Interface edits in a minibinder against a bacterial YhbY family protein

A histidine on a short loop between two strands marked the site on the target, a bacterial RNA-binding protein of the YhbY family. The starting binder was a helical miniprotein of 63 residues. None of the designs was made or assayed, and all structures and effects on binding are predictions.

Target sequence: MGLQGYQRKFLRGLAHELRPVIQIGESGVSAGVVRALDTALGDHELVKVRLREPKDKKARAQQLADVSRAELCGLVGHTVILYRRRPKSPKIKLPVR

Starting binder sequence: SDAEAVIALFDEFQELYEAGASKRRLRRIIRRAERLGKRSPRARRIFENKARDFAPELKDVFQ

Predicted starting complex, target first:
């Protein structure tokens, strides 16, 4: 169902080359952010979201995962790594042990 | 590779930063990562991405 640890690690490895698609300020997760995030996950499956506000970054990362129905792959500094598999045409092939 | 070394240094930075390591030690890690980042286009790109990921922490460490 959810991602295994080694799969999250694999996705974090792919994310090294990515730049954030969205930045979140102190005002948080607006409806516009949710729509933009949904579109980006549908296009790319694996995305980065930058948190400009340093407080409560873990809670914010989980909030972003929840509202976008994505798996939280990691929080690197203040950048959140999210993954959501495309049901029809997946782009990323996850490792299987 | 130099890019993989930069990644490893930022992993170390994150662990030590969260553990409360001294700013002097943290600065040394970043300076080493920056030097390695100058050795190739890929290493530079990775350093820039990581510096972006850790912007608030770097601001804190370097004032």
């Amino acid at each position: 169902m959810g991602l295994q640890g080694y799969q999250r690690k694999f996705l974090r490895g792919l994310a090294h080359e990515l730049r954030p698609v969205i930045q979140i300020g102190e005002s948080g997760v607006s409806a516009g952010v949710v729509r933009a995030l949904d579109t980006a996950l549908g296009d790319h499956e694996l995305v980065k979201v930058r948190l400009r506000e340093p407080k409560d970054k873990k809670a914010r990362a989980q909030q972003l995962a929840d509202v976008s129905r994505a798996e939280l792959c990691g929080l690197v500094g203040h950048t959140v790594i999210l993954y959501r598999r495309r049901p029809k045409s997946p782009k990323i092939k996850l490792p299987v042990r | 590779s130099d890019a993989e070394a930069v990644i490893a240094l930022f992993d170390e930075f994150q662990e030590l930063y969260e553990a409360g390591a001294s700013k002097r030690r943290l600065r040394r890690i970043i300076r080493r990562a920056e030097r390695l980042g100058k050795r190739s286009p890929r290493a530079r790109r990775i350093f820039e991405n990581k510096a972006r990921d850790f912007a608030p922490e770097l601001k804190d460490v370097f004032q």

The binder met the target mainly through helix 3, with a smaller contribution from helix 1. Each round edited the best design so far, called the template, and was compared with it.

Round 1 put asparagine in place of Lys50 and valine in place of Glu57, both in binder helix 3. Lys50 had hydrogen-bonded to target His16, while Glu57 had formed a salt bridge with target Lys57, rested on Gly77 and hydrogen-bonded to His78. The variant ranked lower. Asn50 kept the hydrogen bond, but Val57 only grazed target His78. Binder Gln14 gained a bond to the target Gly77 backbone, while binder Arg52 and Asp53 lost their packing on target Pro20 and Val76, respectively. That loosening may have been the cost, though neither edit could be singled out.

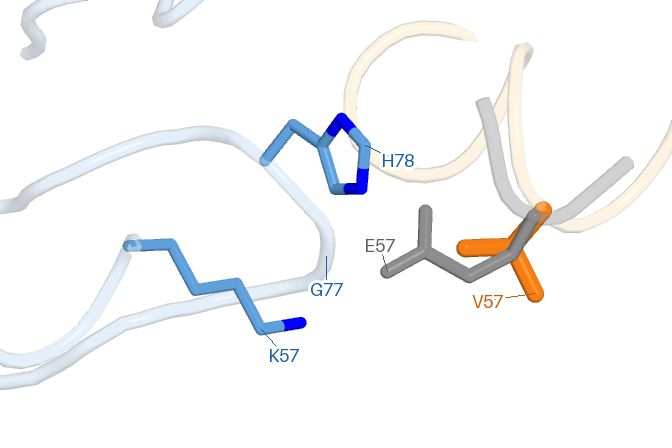
Valine in place of binder Glu57 near target Lys57, Gly77 and His78, with the old side chain gray, the new one orange and target residues blue. These views use one predicted model apiece and draw its polar contacts as dashes; the text goes by what most predictions agree on, which may be fewer bonds.

Round 2 tried asparagine in place of Arg45, a helix 3 residue salt-bridged to target Glu17, along with serine in place of binder Glu57. Predicted affinity held about level. Asn45 hydrogen-bonded to Glu17, Ser57 only brushed target His78, and binder Gln14 again reached the target Gly77 backbone. A neutral polar contact apparently could stand in for the charge pair at position 45.

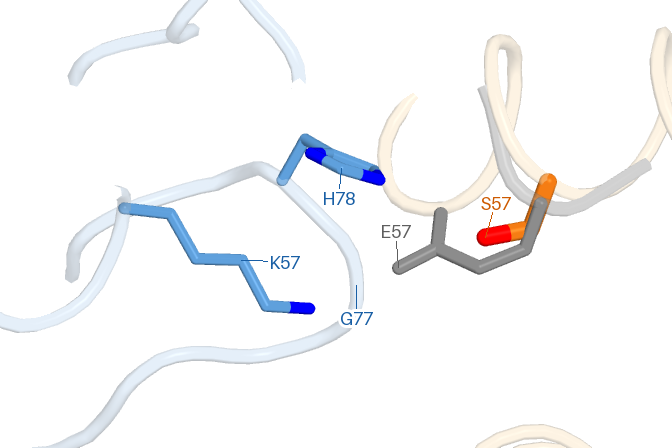
Serine in place of binder Glu57, with target Lys57, Gly77 and His78.

In round 3, the only edit was serine in place of binder Glu57, the partner of target Lys57, Gly77 and His78. The design ranked about the same, and the template was retained. Serine gave up nearly all of those contacts, so they probably contributed little on balance, or were offset by the added bond from binder Gln14 to target Gly77.

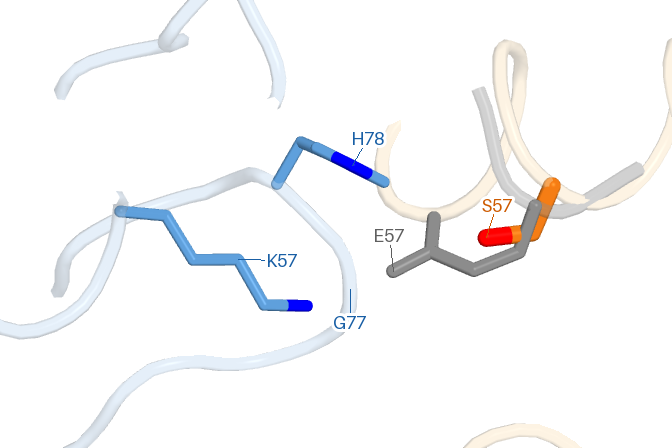
Serine in place of binder Glu57 as a single edit, beside target Lys57, Gly77 and His78.

Round 4 combined leucine in place of Ile7, which lay against target His16 from binder helix 1, with glutamate in place of Arg42, which paired with target Glu17 from helix 3. Predicted affinity fell sharply. The binder could not be placed reliably, so its contacts were unknown. Repulsion between the two glutamates was a plausible cause, although the reshaped side chain at position 7 may have contributed.

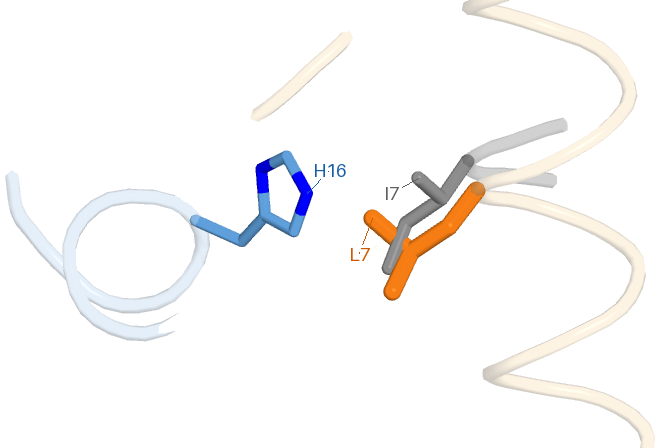
Leucine in place of binder Ile7, next to target His16.

Round 5 introduced methionine in place of Asp53 and tyrosine in place of Phe54 in binder helix 3. Asp53 had formed a salt bridge with target Lys48, packed against Val76 and Thr79, and hydrogen-bonded to Thr79 and, backbone to backbone, to His78. Phe54 had covered target Val76 and Gly77. The calculation strongly disfavored the pair and gave no dependable arrangement of the complex. Methionine could not supply the charge pair, and the tyrosine hydroxyl may have fitted poorly, but their effects were not separated.

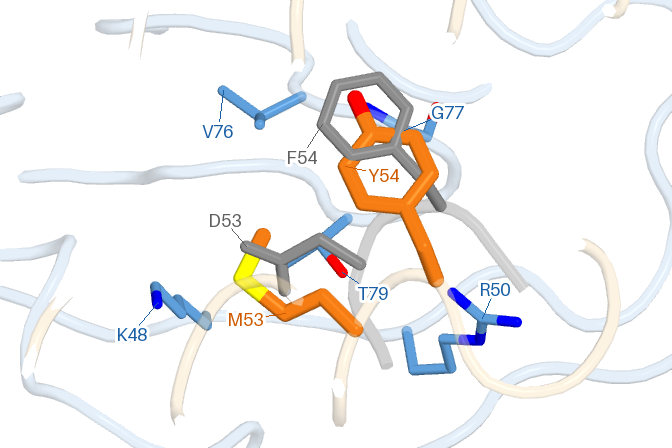
Methionine in place of binder Asp53 and tyrosine in place of Phe54, with target Lys48, Arg50, Val76, Gly77 and Thr79.

Round 6 set phenylalanine in place of binder Glu57, which had touched target Lys57, Gly77 and His78. This variant was expected to be a much weaker binder, and its position on the target was uncertain. Since serine had been tolerated here, the bulky ring was a likelier cause than the missing salt bridge.

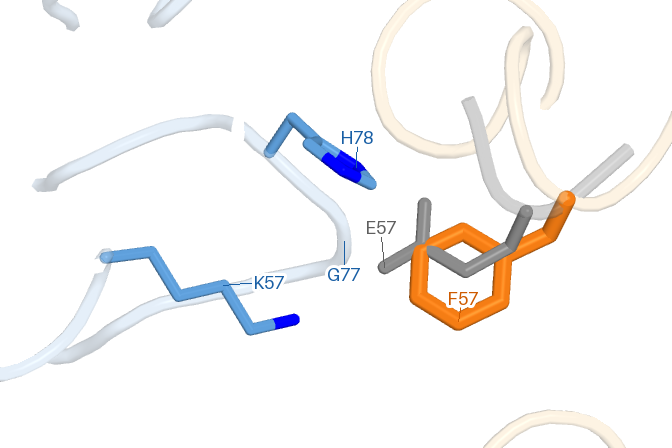
Phenylalanine in place of binder Glu57, with target Lys57, Gly77 and His78.

Round 7 used asparagine in place of binder Gln14, a helix 1 residue bonded to the target Leu75 backbone, and arginine in place of binder Lys50, bonded to target His16. The design ranked lower, with no trustworthy model of its contacts. Both edits preserved chemical character but altered reach, which suggested that at least one of these hydrogen bonds depended on side-chain geometry.

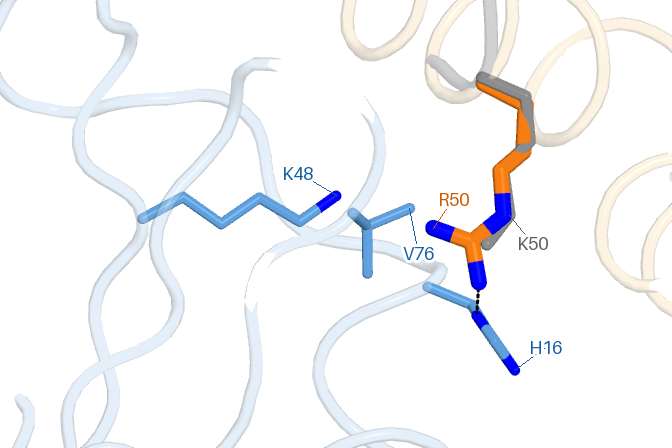
Arginine in place of binder Lys50, near target His16, Lys48 and Val76.

Round 8 put glutamate in place of binder Arg52, a helix 3 residue that rested on target Pro20 close to the positive charge of target Arg19. Predicted affinity rose, and the variant became the template. Glu52 formed a salt bridge with Arg19 and a backbone hydrogen bond with target Arg50, while binder Gln14 picked up the target Gly77 backbone. Turning a repulsion into an attraction probably accounted for the gain.

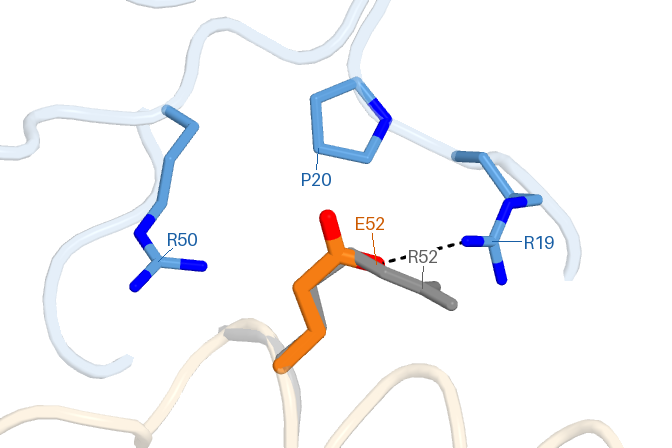
Glutamate in place of binder Arg52, with target Arg19, Pro20 and Arg50.

Round 9 paired arginine in place of binder Glu18, which lightly touched target Lys57 from helix 1, with glutamine in place of binder Arg42, the partner of target Glu17. The calculation disfavored the result. Arg18 only skimmed target Leu75, Gln42 hardly reached Glu17, and binder Gln14 lost its bond to the Leu75 backbone. The loss of either that bond or the salt bridge could have explained the decline.

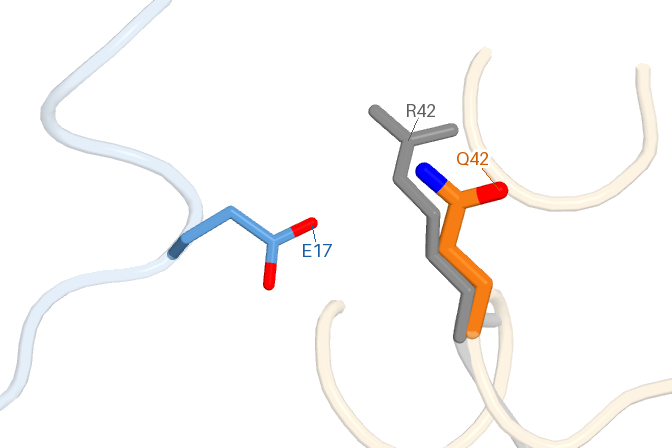
Glutamine in place of binder Arg42, beside target Glu17.

Round 10 tested serine in place of binder Arg45, which paired with target Glu17, and glutamate in place of binder Asp53, which engaged target Lys48, Val76, His78 and Thr79. The variant ranked far lower. Ser45 made no persistent contact. Glu53 kept the salt bridge, the backbone bond and the packing on Thr79, but lost the Val76 contact and the hydrogen bond to Thr79. Its extra methylene may have spoiled a close fit, though the loss at position 45 could also have mattered.

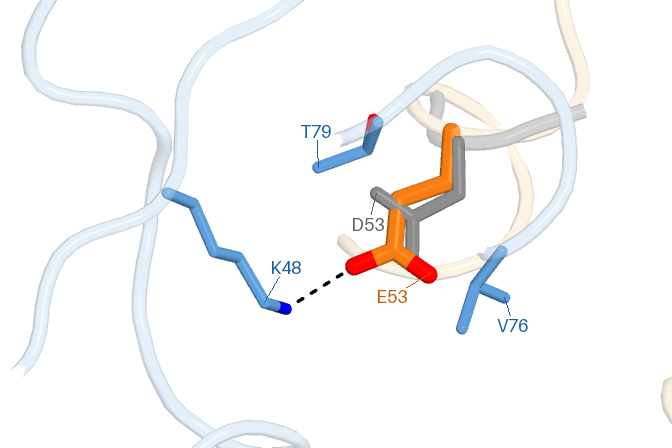
Glutamate in place of binder Asp53, with target Lys48, Val76 and Thr79.

Round 11 had leucine in place of binder Phe54, whose ring lay over target Val76 and Gly77. Predicted affinity fell steeply, and no reliable binding geometry emerged. Hydrophobicity alone seemed insufficient, perhaps because a flat ring suited the backbone exposed at a glycine better than a branched chain did.

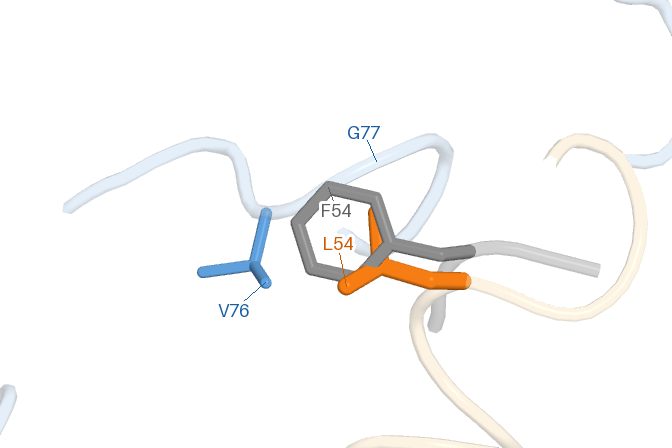
Leucine in place of binder Phe54, with target Val76 and Gly77.

Round 12 put proline in place of binder Glu18, which had only marginal contact with target Lys57. The edit was strongly disfavored by the calculation. Pro18 had no stable partner, and binder Gln14 lost its bond to target Leu75, although binder Asn49 gained one to the target Leu18 backbone. Proline lacks the amide hydrogen that a helix uses, so it probably distorted helix 1 one turn from Gln14.

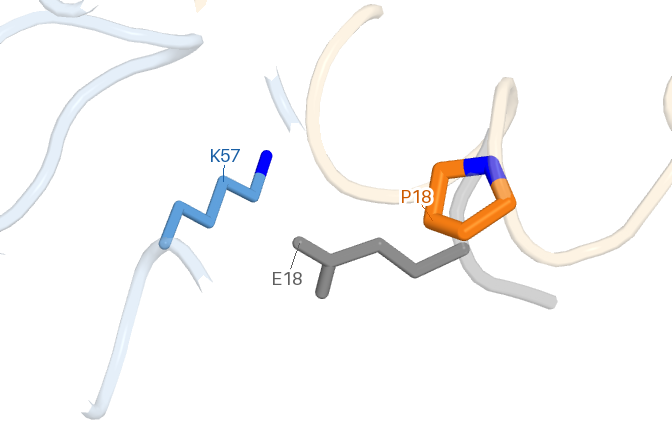
Proline in place of binder Glu18, with target Lys57.

Round 13 brought lysine in place of Asn49 and glutamate in place of Lys50 in binder helix 3. Asn49 had hydrogen-bonded to target Arg19 and the His16 backbone, and Lys50 had both bonded to and leaned on His16. A much weaker binder was expected, and the contacts could not be resolved. The new lysine may have been repelled by Arg19, and either edit could have disrupted the bonds around His16.

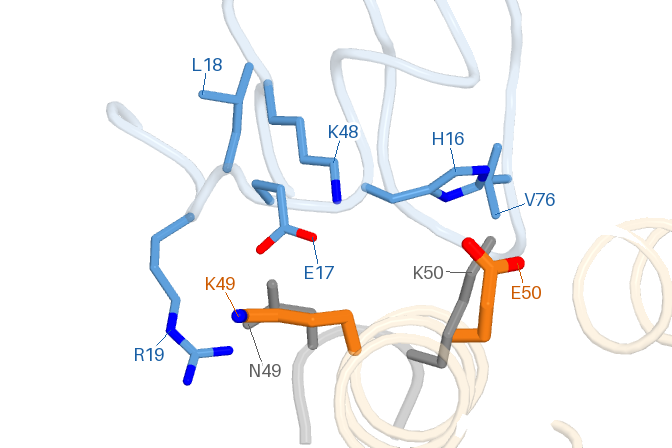
Lysine in place of binder Asn49 and glutamate in place of Lys50, with target His16 through Arg19, Lys48 and Val76.

Round 14 joined leucine in place of Ile46, which sat against target His16 and Glu17, with glutamate in place of Pro56, which sat against target His78, both in binder helix 3. The design ranked higher, and both edits were carried forward. Leu46 kept the same partners, while Glu56 formed a salt bridge with target Arg50 and packed against target Arg52 and His78. Binder Gln14 and Glu52 lost their backbone bonds to target Gly77 and Arg50, respectively, and binder Lys59 came near the like charge of Arg50. The broader contact at position 56 was a plausible source of the gain, but neither edit was tested alone.

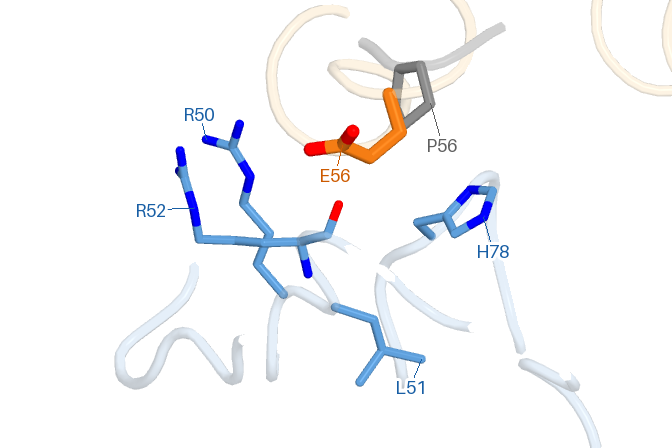
Glutamate in place of binder Pro56, with target Arg50, Leu51, Arg52 and His78.

Round 15 tried isoleucine in place of binder Asp53 and leucine in place of binder Glu57. The two acids had paired with target Lys48 and Lys57, respectively, and both had bonded to target His78. Predicted affinity fell by a wide margin, and the complex had no well-defined arrangement. Loss of the aspartate's polar network was a likely factor, possibly compounded by nonpolar bulk at position 57.

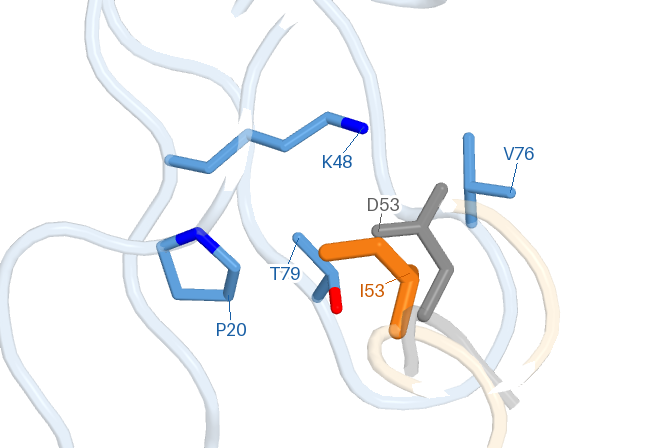
Isoleucine in place of binder Asp53, with the variant laid onto the earlier design's pose, near target Pro20, Lys48, Val76 and Thr79.

Round 16 introduced valine in place of binder Glu52 and isoleucine in place of binder Glu56. Glu52 had paired with target Arg19 and touched Pro20, and Glu56 had paired with target Arg50 and touched target Arg52 and His78. The calculation favored this variant, which became the template. Val52 packed against Arg19 and Pro20, and Ile56 against target Arg52, Pro54 and His78. Binder Gln14 regained its bond to target Gly77, and binder Lys59 no longer lay near Arg50. Packing on prolines and the nonpolar stems of arginines may have outweighed two salt bridges, though each edit's share was unknown.

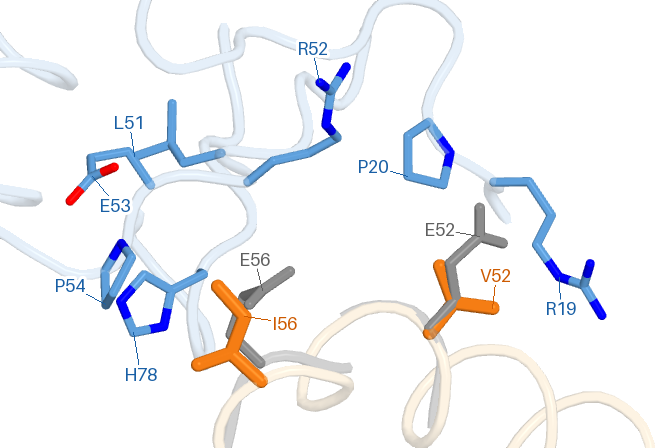
Isoleucine in place of binder Glu56 and valine in place of Glu52, with target residues including Arg19, Pro20, Arg52, Pro54 and His78.

Round 17 put leucine in place of binder Ile56, which contacted target Arg52, Pro54 and His78. The ranking was essentially unchanged, and isoleucine stayed. Leucine reached the same residues, suggesting that this patch was indifferent to where the side chain branched.

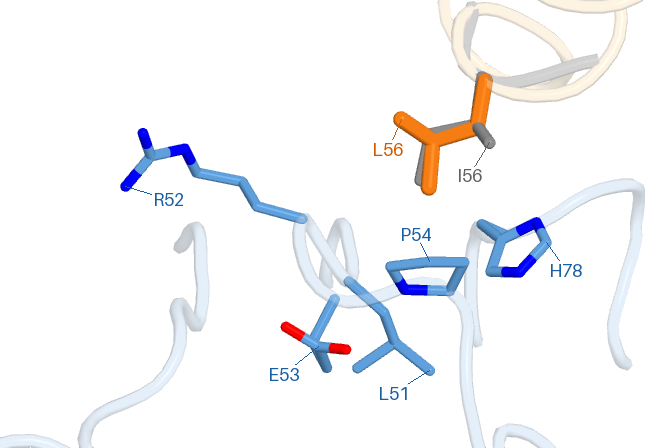
Leucine in place of binder Ile56, with target Leu51 through Pro54 and His78.

Round 18 combined lysine in place of binder Arg42, salt-bridged to target Glu17, with threonine in place of binder Phe54, seated on target Val76 and Gly77. The variant was expected to be a weaker binder. Both new side chains made only glancing contact with those partners. Binder Asp53 now packed against target Lys48 and exchanged its hydrogen bond to target Thr79 for a backbone one. Shorter reach at either edited position probably thinned the interface.

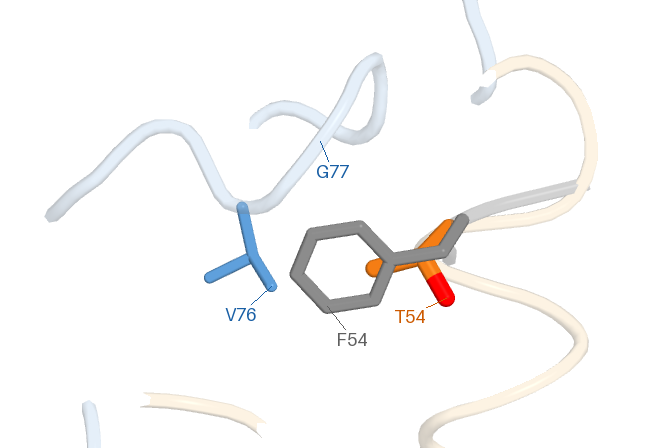
Threonine in place of binder Phe54, with target Val76 and Gly77.

Round 19 tested glutamine in place of binder Asp53, which touched target Lys48, Val76, His78 and Thr79. The design ranked far lower and could not be positioned with confidence. This single edit indicated that polarity alone was not enough, and that the aspartate's charge, its short length or both mattered.

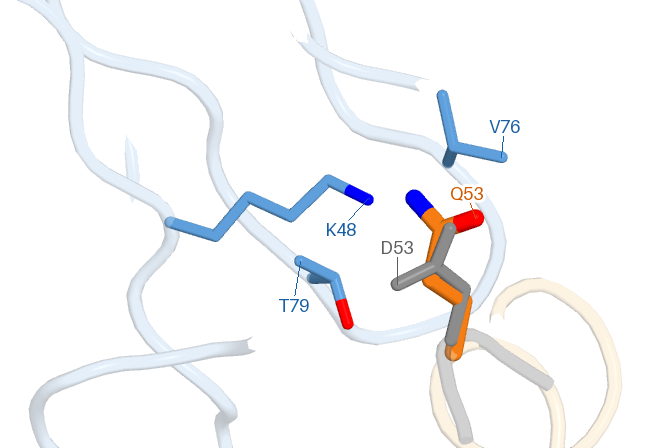
Glutamine in place of binder Asp53, with target Lys48, Val76 and Thr79.

The best design was the template from round 16, which ranked far higher than the start and had a confidently predicted interface. Relative to the starting binder, it carried leucine in place of Ile46, valine in place of Arg52 and isoleucine in place of Pro56.

Final binder sequence: SDAEAVIALFDEFQELYEAGASKRRLRRIIRRAERLGKRSPRARRLFENKAVDFAIELKDVFQ

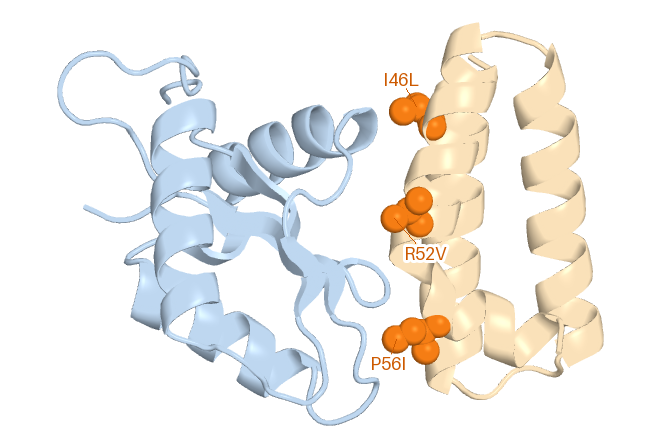
The final complex, with the target pale blue, the binder pale orange and the side chains that differ from the start shown as orange spheres.

The predictions favored a binder built around Asp53 and Phe54, with a short acid meeting target Lys48 and Thr79 and a phenyl ring covering target Val76 and Gly77. Every variant that altered either ranked lower. On the flanks, they favored the combination of valine at binder position 52, against target Arg19 and Pro20, and isoleucine or leucine at 56, against target Arg52, Pro54 and His78. Around target His16, the best design offered nonpolar packing from Ile7 and Leu46 and hydrogen bonds from Asn49 and Lys50. Its Arg42 and Arg45 paired with target Glu17, although asparagine was tolerated at 45. Its Gln14 held the target backbone at Leu75 and Gly77, and its Glu18 paired with target Lys57. Binder position 57 accepted glutamate or the smaller serine. The predictions argued against a positive charge at binder position 52, a bulky ring at 57 and proline at 18, and, on the evidence of paired edits only, against giving up Arg42 or Lys50.